# Mutating a nanobody against the chloroplast ATP synthase epsilon chain

The target is the epsilon chain of chloroplast ATP synthase from Chara vulgaris. The site is a helical surface near its C-terminus, where hydrophobic side chains mix with polar and charged ones.

Target sequence: MTLNLRIMAPNRIVWNSQTEQIILSTNSGQIGVLKDHTPLLTALDIGVIKIRIDSKWTTMALMGGFAMIDSNQVTILVNEAEEGNQIDLKNAQENFQLTQQSLLQAKSKKQIIEAKLAFKRAKARLEAISMIS

Starting nanobody (VHH): AVQLQASGGGFVQPGGSLRLSCAASGFIAILYDMGWFRQAPGKEREFVSYITGIGGTTYYEDSVKGRFTISRDNSKNTVYLQMNSLRAEDTATYYCAAEFPSLEPSLGGEMDYWGQGTQVTVSS

The two are predicted to dock like this:
């Protein structure tokens, strides 16, 4: 028996498959989901989801959202998602560098919060790439 | 698995030079920040130098500025520490270390991966 995983953004289904295991990044840490996991509703942090199919791992960068787990159904609602193998390494490096520069230049509380969020998003994209290598 | 292999240490007279190498395997080196730390007998491990993977930004402990230069060759997954004008107080075991990027470099030594170290002895 396996999990049924669906990842949805507002305008599309990002991922829909049977999976063996999922590793989620929540605000309280990482959790692993296997078949017959107890019901759970949790917020997701900006980070990476790992998905195991046929003993192989796939990664996606998720920009926050919610996960609902019940009866081997895992539904994830996100604003943005990018599969690790579809992220361009050079673009991700350049974006990360820009967010570092923005952090150094941020002065107001609003600018600092926005810069930290942008950095966190950029880091998640790099993590998604690094985990598929 | 991630592995870091430090080499290039040895015996040298004061005023001499050595070049340390840290070869990395098991990860995409450009995505990781890397640094050098040292530990003399009876002392705590201390920061020496650090280089980011993305951006190539360098950091140096004050006592080594102008004498030591950190660099990296991503085609070889290797970080170097060129040590010039060596002094007796530079005698220590030198460790390379790596971490995934965060908001602040871990100059205090909270790095994710550590090599075994290479001995540098500066004596007349």
């Amino acid at each position: 028996m396996t999990l049924n995983l669906r990842i949805m953004a507002p305008n599309r289904i990002v991922w829909n498959s049977q999976t063996e295991q999922i590793i989620l990044s929540t605000n309280s840490g990482q959790i692993g989901v296997l078949k017959d996991h107890t019901p759970l509703l949790t917020a997701l942090d900006i980070g990476v989801i790992k998905i195991r199919i046929d003993s192989k791992w796939t990664t996606m960068a998720l920009m926050g959202g919610f996960a609902m787990i019940d009866s081997n159904q895992v539904t994830i609602l996100v604003n943005e998602a990018e599969e690790g193998n579809q992220i361009d390494l050079k673009n991700a490096q350049e974006n990360f560098q820009l967010t570092q520069q923005s952090l150094l230049q941020a002065k107001s509380k609003k600018q600092i919060i926005e810069a930290k969020l942008a950095f966190k998003r950029a880091k998640a994209r790099l993590e998604a790439i690094s985990m598929i290598s | 698995a991630v592995q870091l292999q430090a080499s290039g240490g040895g015996f040298v007279q004061p005023g001499g030079s050595l070049r340390l190498s840290c070869a990395a395997s098991g990860f995409i080196a450009i995505l990781y920040d890397m640094g050098w730390f040292r530990q003399a007998p009876g002392k705590e491990r201390e920061f020496v130098s650090y280089i980011t993977g993305i951006g190539g930004t360098t950091y140096y402990e004050d006592s080594v500025k102008g004498r030591f230069t950190i660099s990296r060759d991503n085609s070889k997954n290797t970080v170097y520490l060129q040590m010039n004008s060596l002094r007796a107080e530079d005698t220590a075991t030198y460790y390379c270390a790596a971490e995934f990027p965060s908001l602040e470099p871990s100059l205090g030594g909270e790095m994710d991966y550590w090599g075994q170290g290479t001995q540098v002895t500066v004596s007349s």

All structures and binding outcomes here are computed, and none comes from an assay. Numbering is sequential along each chain, without an antibody scheme.

## Trial 1: p.Ile54Gln

Binder Ile54, in CDR2, rests against target Gln93, Phe96, Gln97 and Leu126. The mutation p.Ile54Gln is worth a look, because it impairs predicted binding relative to the starting design. No reliable pose emerges, but a polar amide probably suits the surface around target Phe96 poorly.

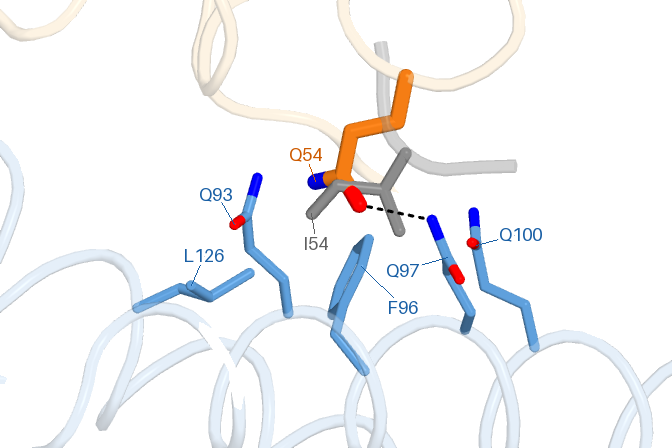
Binder p.Ile54Gln, with the old side chain gray, the new one orange, and target Gln93, Phe96, Gln97, Gln100 and Leu126 blue. These views use one predicted model apiece and draw its polar contacts as dashes; the text goes by what most predictions agree on, which may be fewer bonds.

## Trial 2: p.Tyr32Trp/p.Ser102Gly

Binder Tyr32 (CDR1) has no steady contact, and Ser102 (CDR3) only grazes target Phe119 and Lys123. With p.Tyr32Trp/p.Ser102Gly, the predicted outcome is an improvement, and this becomes the current lead.

Trp32 hydrogen bonds to target Ser130 and lies against Met131, while the Gly102 backbone bonds to target Gln100. CDR1 gains backbone bonds to target Ser130 and Ile132, though CDR3 loses one to Lys123. The larger indole may help anchor CDR1, but this trial cannot separate the mutations.

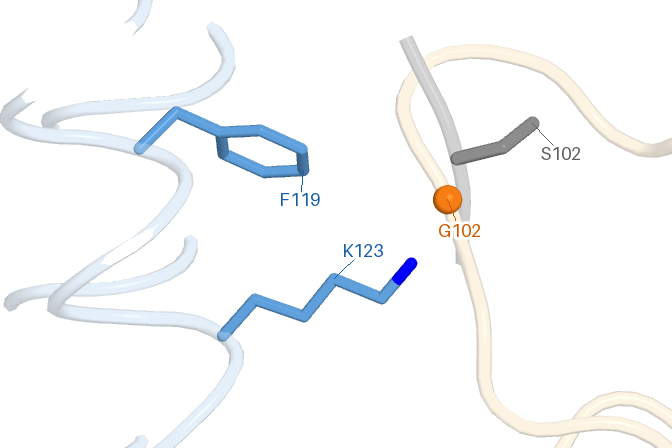
Binder p.Ser102Gly beside target Phe119 and Lys123.

## Trial 3: p.Phe100His/p.Gly102Trp

In CDR3, Phe100 covers target Lys123, Leu126 and Glu127, and Gly102 bonds to target Gln100. The predicted affinity of p.Phe100His/p.Gly102Trp comes out far behind the current lead. There is no dependable pose, and either polarity at 100 or bulk at 102 could be responsible.

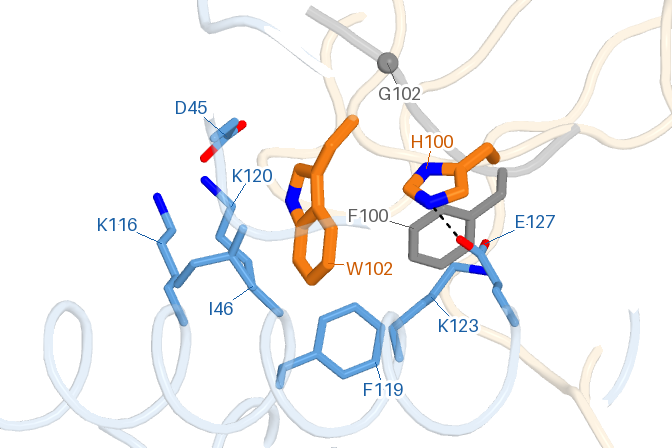
Binder p.Phe100His/p.Gly102Trp, with the old binder overlaid on the new pose, near target Asp45, Ile46, Phe119 and Lys123.

## Trial 4: p.Gly102Ser

Binder Gly102 meets target Gln100 through its backbone. The predicted outcome for the reversion p.Gly102Ser is a wash, so glycine stays. Serine makes the same bond, while CDR1 trades its new backbone bonds for packing contacts. This points to Trp32 as the source of the earlier gain.

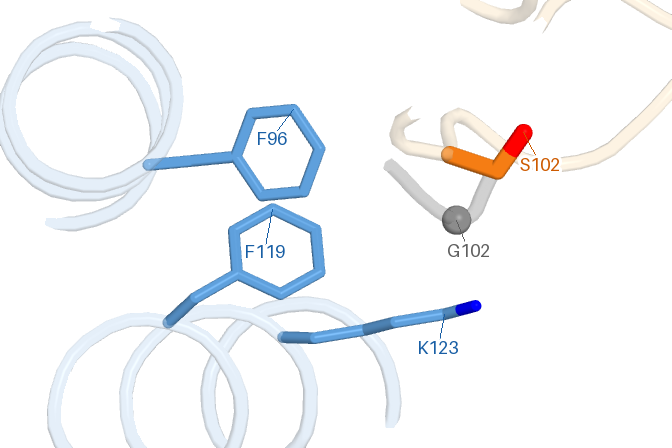
Binder p.Gly102Ser with target Phe96, Phe119 and Lys123.

## Trial 5: p.Phe100Ile

Binder Phe100 lies across target Lys123, Leu126 and Glu127. The mutation p.Phe100Ile is worth a look, because it doesn't move predicted binding, and it is not carried forward. Isoleucine still reaches target Lys123 and Glu127, while binder Ile54 and Pro101 take over Leu126. An aromatic ring seems dispensable here.

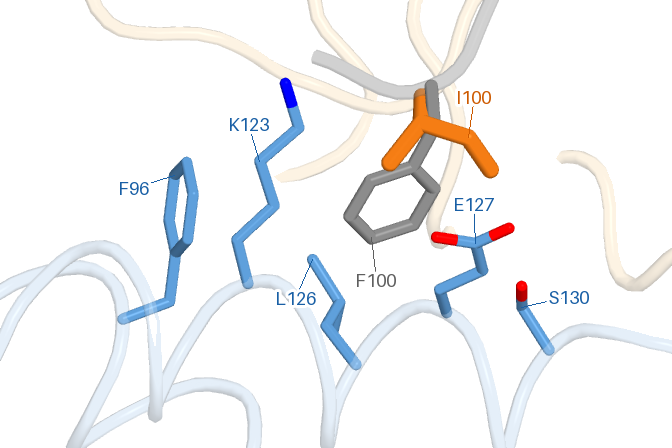
Binder p.Phe100Ile facing target Lys123, Leu126 and Glu127.

## Trial 6: p.Leu31Tyr/p.Leu103Thr

Binder Leu31 (CDR1) contacts target Leu89, Gln93, Leu126 and Ser130. Binder Leu103 (CDR3) meets target Leu103 and Leu104, and its backbone bonds to Gln100. With p.Leu31Tyr/p.Leu103Thr, the predicted outcome is a steep decline, without a trustworthy pose. Tyrosine may crowd one hydrophobic patch, or threonine may be too polar for the other.

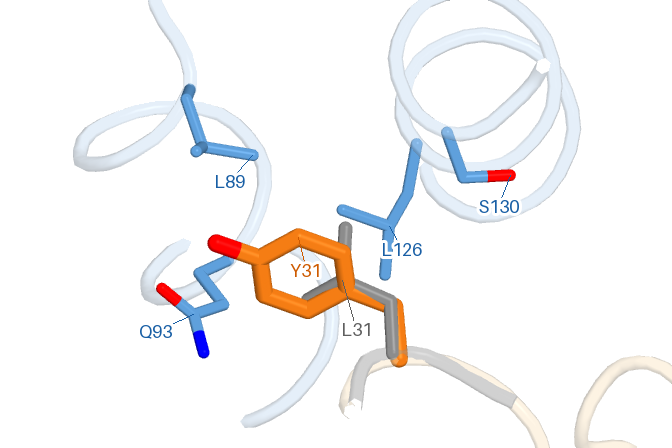
Binder p.Leu31Tyr among target Leu89, Gln93, Leu126 and Ser130.

## Trial 7: p.Gly102Gln/p.Leu103Ile

Binder Gly102 and Leu103 both bond to target Gln100, and the leucine also touches target Leu103 and Leu104. The modelled affinity of p.Gly102Gln/p.Leu103Ile comes out far behind the current lead. The binder cannot be placed confidently. Glutamine is the more drastic substitution and may not fit the loop, although neither mutation is tested alone.

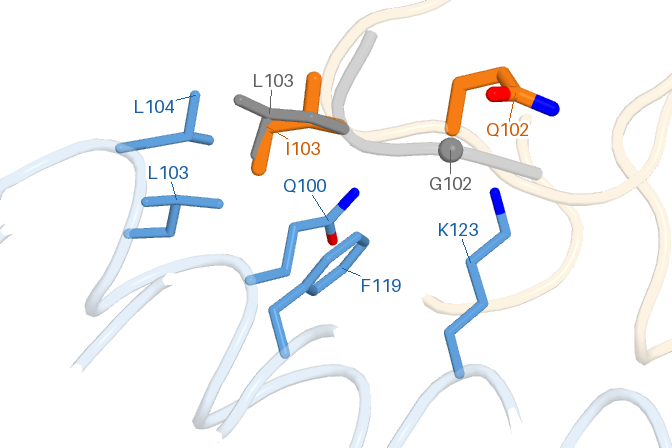
Binder p.Gly102Gln/p.Leu103Ile near target Gln100, Leu103, Leu104 and Phe119.

## Trial 8: p.Phe27Tyr/p.Leu103Glu

Binder Phe27 (CDR1) leans on target Met131, and binder Leu103 on target Leu103 and Leu104. The predicted outcome for p.Phe27Tyr/p.Leu103Glu, against the current lead, is a loss.

Tyr27 shifts to target Ile129 and Ser130, and CDR1 loses two backbone bonds. Glu103 touches target Leu103 and Phe119 but lacks the Gln100 bond. Placing a charge on that hydrophobic patch is plausibly costly, though the CDR1 shift could also matter.

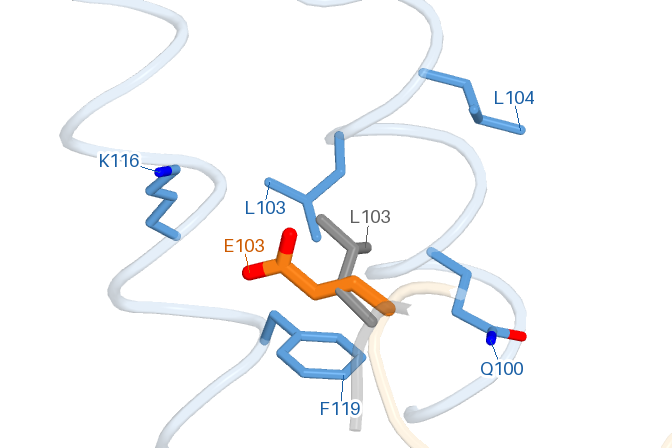
Binder p.Leu103Glu with target Gln100, Leu103, Leu104, Lys116 and Phe119.

## Trial 9: p.Trp32Tyr/p.Leu103Val

Binder Trp32 engages target Ser130 and Met131, while binder Leu103 sits on the target's leucine pair. The combination p.Trp32Tyr/p.Leu103Val deserves a look, because it probably impairs predicted binding. Tyr32 only brushes those CDR1 partners, whereas Val103 keeps the bond to target Gln100 and contacts Leu104 and Phe119. Losing the indole's contacts seems the likelier cost.

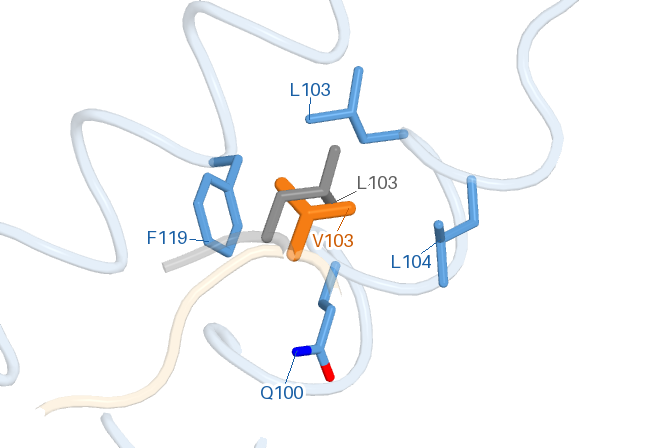
Binder p.Leu103Val beside target Gln100, Leu103, Leu104 and Phe119.

## Trial 10: p.Leu103Val

Now p.Leu103Val comes alone, replacing the binder leucine that meets target Gln100, Leu103 and Leu104. The predicted outcome is no change, and the current lead stays. Valine keeps all three partners and adds target Phe119, so a smaller hydrophobe apparently suffices. That implicates position 32 in the previous trial's probable loss.

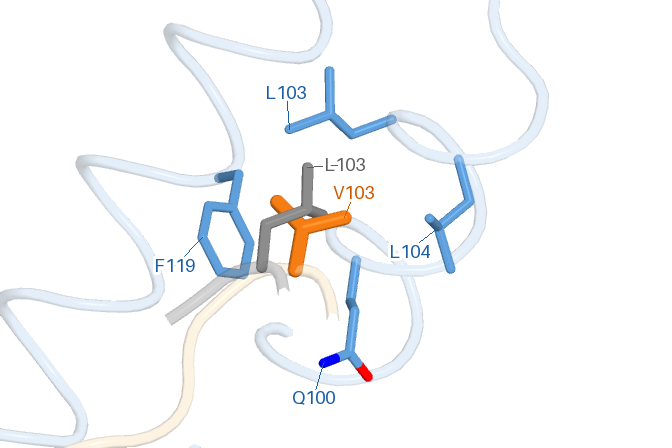
Binder p.Leu103Val facing target Gln100, Leu103, Leu104 and Phe119.

## Trial 11: p.Ala29Phe/p.Leu103Val

Binder Ala29 (CDR1) has no consistent partner, and binder Leu103 touches the target's leucine pair. The predicted affinity of p.Ala29Phe/p.Leu103Val comes out ahead, so both mutations enter the current lead.

Val103 again adds target Phe119, and binder Trp32 gains a bond to the backbone of target Ser130. Since valine alone is neutral, Phe29 appears to make the difference. It has no steady target contact, so it may act by shaping CDR1.

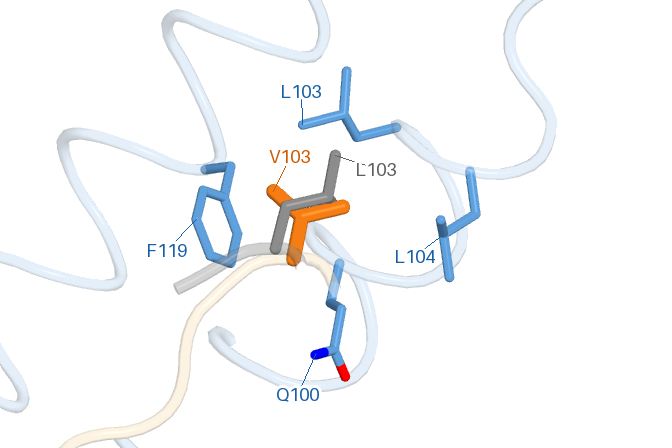
Binder p.Leu103Val with target Gln100, Leu103, Leu104 and Phe119.

## Trial 12: p.Phe27Thr

Binder Phe27 rests on target Met131. The predicted outcome for p.Phe27Thr is a gain, making this the current lead. Thr27 has no stable contact, and binder Ile28 moves from target Ser130 and Ile132 to Ile129, giving up a backbone bond. These contacts don't explain the improvement.

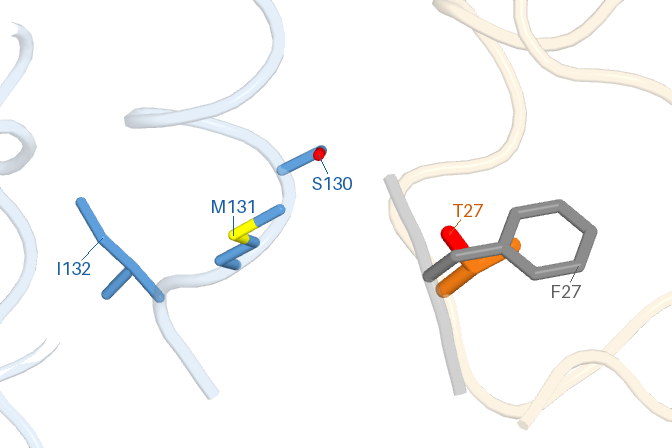
Binder p.Phe27Thr near target Ser130, Met131 and Ile132.

## Trial 13: p.Ile54Asp

Binder Ile54 nestles among target Gln93, Phe96 and Gln97. The mutation p.Ile54Asp is worth a look, because it severely impairs predicted binding. No convincing pose remains. As with glutamine, polarity seems unwelcome, and burying a carboxylate should cost even more.

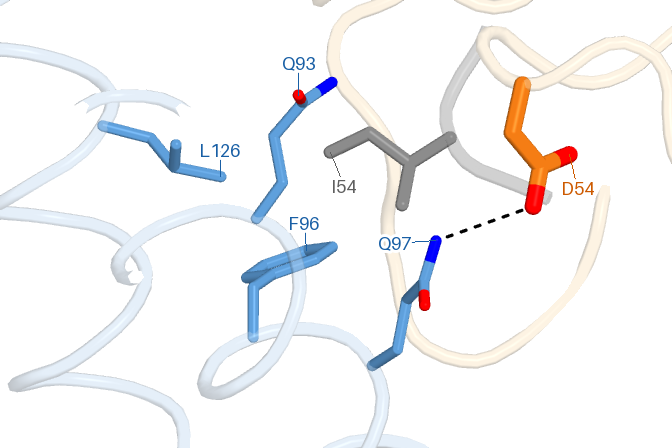
Binder p.Ile54Asp with target Gln93, Phe96, Gln97 and Leu126.

## Trial 14: p.Pro101Tyr/p.Gly102Tyr

In CDR3, Pro101 lies against target Phe96 and Gly102 bonds to target Gln100. With p.Pro101Tyr/p.Gly102Tyr, the predicted outcome is a large decline, and the pose is uncertain. Two big rings replace residues with unusual backbone preferences, which may distort or crowd the loop.

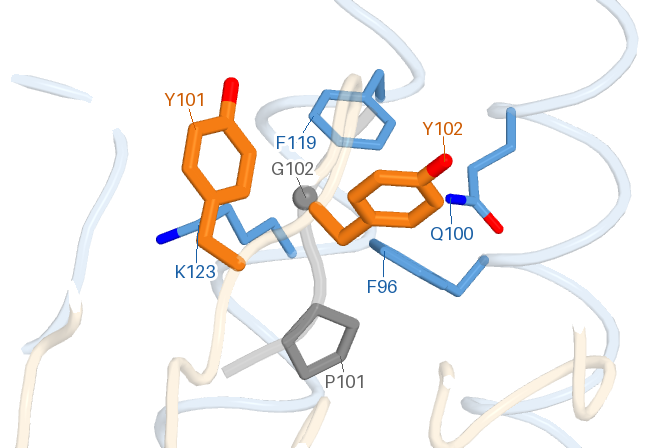
Binder p.Pro101Tyr/p.Gly102Tyr beside target Phe96, Gln100, Phe119 and Lys123.

## Trial 15: p.Ile54Leu/p.Val103Leu

Binder Ile54 contacts target Gln93, Phe96 and Gln97, while Val103 meets target Gln100, Leu103, Leu104 and Phe119. The computed affinity of p.Ile54Leu/p.Val103Leu comes out behind the current lead.

Leu54 keeps the same partners, but binder Leu103 loses target Gln100 and Phe119, and binder Glu104 leaves target Leu104. Leucine and valine tied earlier at 103, so side-chain shape at 54 may contribute.

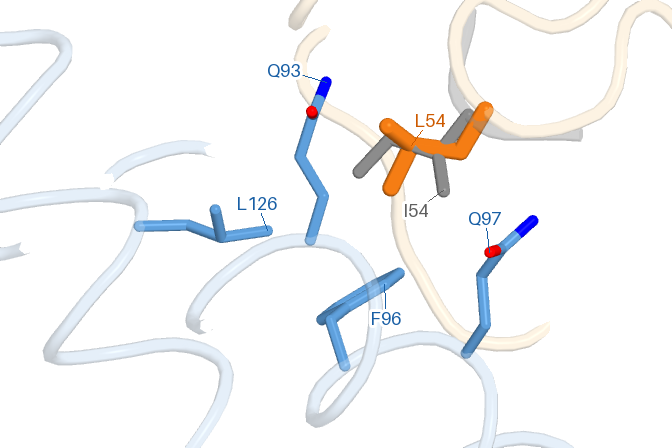
Binder p.Ile54Leu facing target Gln93, Phe96, Gln97 and Leu126.

## Trial 16: p.Ile28Val/p.Phe100Asn

Binder Ile28 touches target Ile129, and Phe100 spans target Lys123, Leu126, Glu127 and Ser130. The predicted outcome for p.Ile28Val/p.Phe100Asn is a heavy loss, with no reliable pose. Small, polar asparagine probably cannot replace the ring's packing, though trimming position 28 may also hurt.

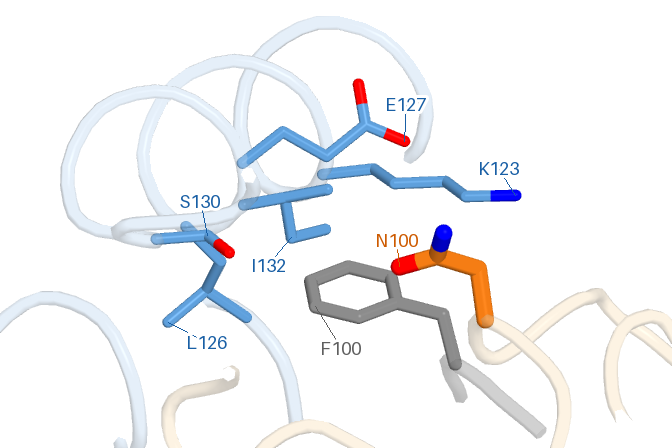
Binder p.Phe100Asn near target Lys123, Leu126, Glu127 and Ser130.

## Trial 17: p.Ile54Leu/p.Gly102Ser

Binder Ile54 sits against target Gln93, Phe96 and Gln97, and Gly102 bonds to target Gln100. The pair p.Ile54Leu/p.Gly102Ser deserves a look, because it greatly impairs predicted binding.

Ser102 keeps its bond, but Leu54 loses target Phe96, binder Leu31 loses target Gln93, and Val103 no longer bonds to target Gln100. Serine was harmless earlier, so leucine's different branching, alone or together with serine, is the likely cause.

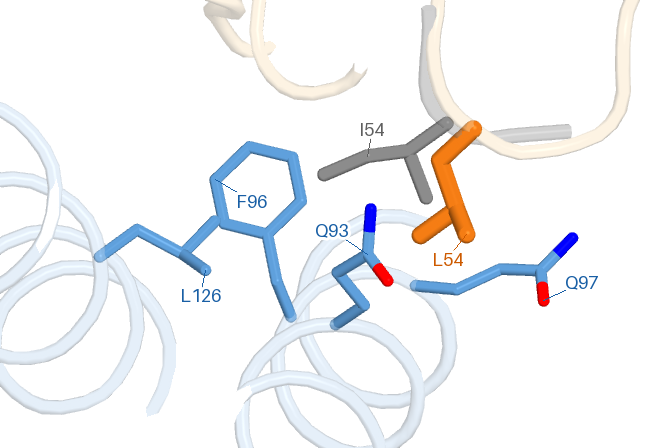
Binder p.Ile54Leu among target Gln93, Phe96, Gln97 and Leu126.

## What this target wants from a binder

The best design comes from trial 12 and carries p.Phe27Thr/p.Ala29Phe/p.Tyr32Trp/p.Ser102Gly/p.Leu103Val. Its predicted binding is far better than the starting design's, with moderate confidence in the interface.

Final sequence: AVQLQASGGGFVQPGGSLRLSCAASGTIFILWDMGWFRQAPGKEREFVSYITGIGGTTYYEDSVKGRFTISRDNSKNTVYLQMNSLRAEDTATYYCAAEFPGVEPSLGGEMDYWGQGTQVTVSS

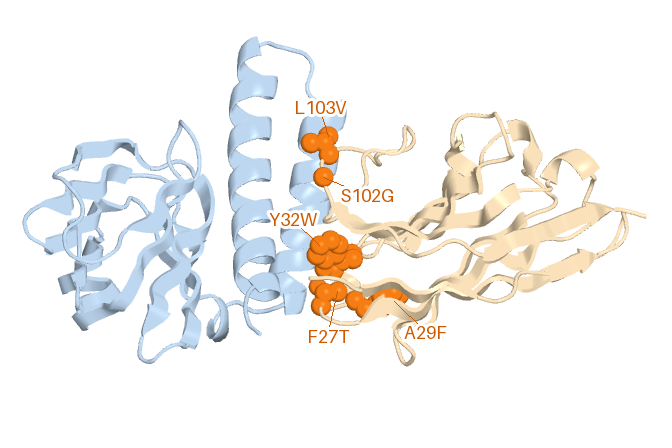
The final complex, with the target pale blue, the binder pale orange and the side chains that differ from the start as orange spheres.

The predictions favor hydrophobic binder side chains along the helices: Leu31 by target Leu89, Ile54 and Pro101 by target Phe96, phenylalanine or isoleucine at 100 across target Lys123 and Glu127, and valine or leucine at 103 by the target's leucine pair. A small residue at 102, most safely glycine, suits the CDR3 backbone bonds to target Gln100. In CDR1 they favor Thr27, Phe29 and Trp32, although none is a steady contact in the final model.

They disfavor polar or charged residues at binder position 54, where even leucine appears only in losing variants. Polarity at 100 or 103 and bulk at 31, 101 or 102 also look best avoided, though that evidence comes entirely from paired mutations.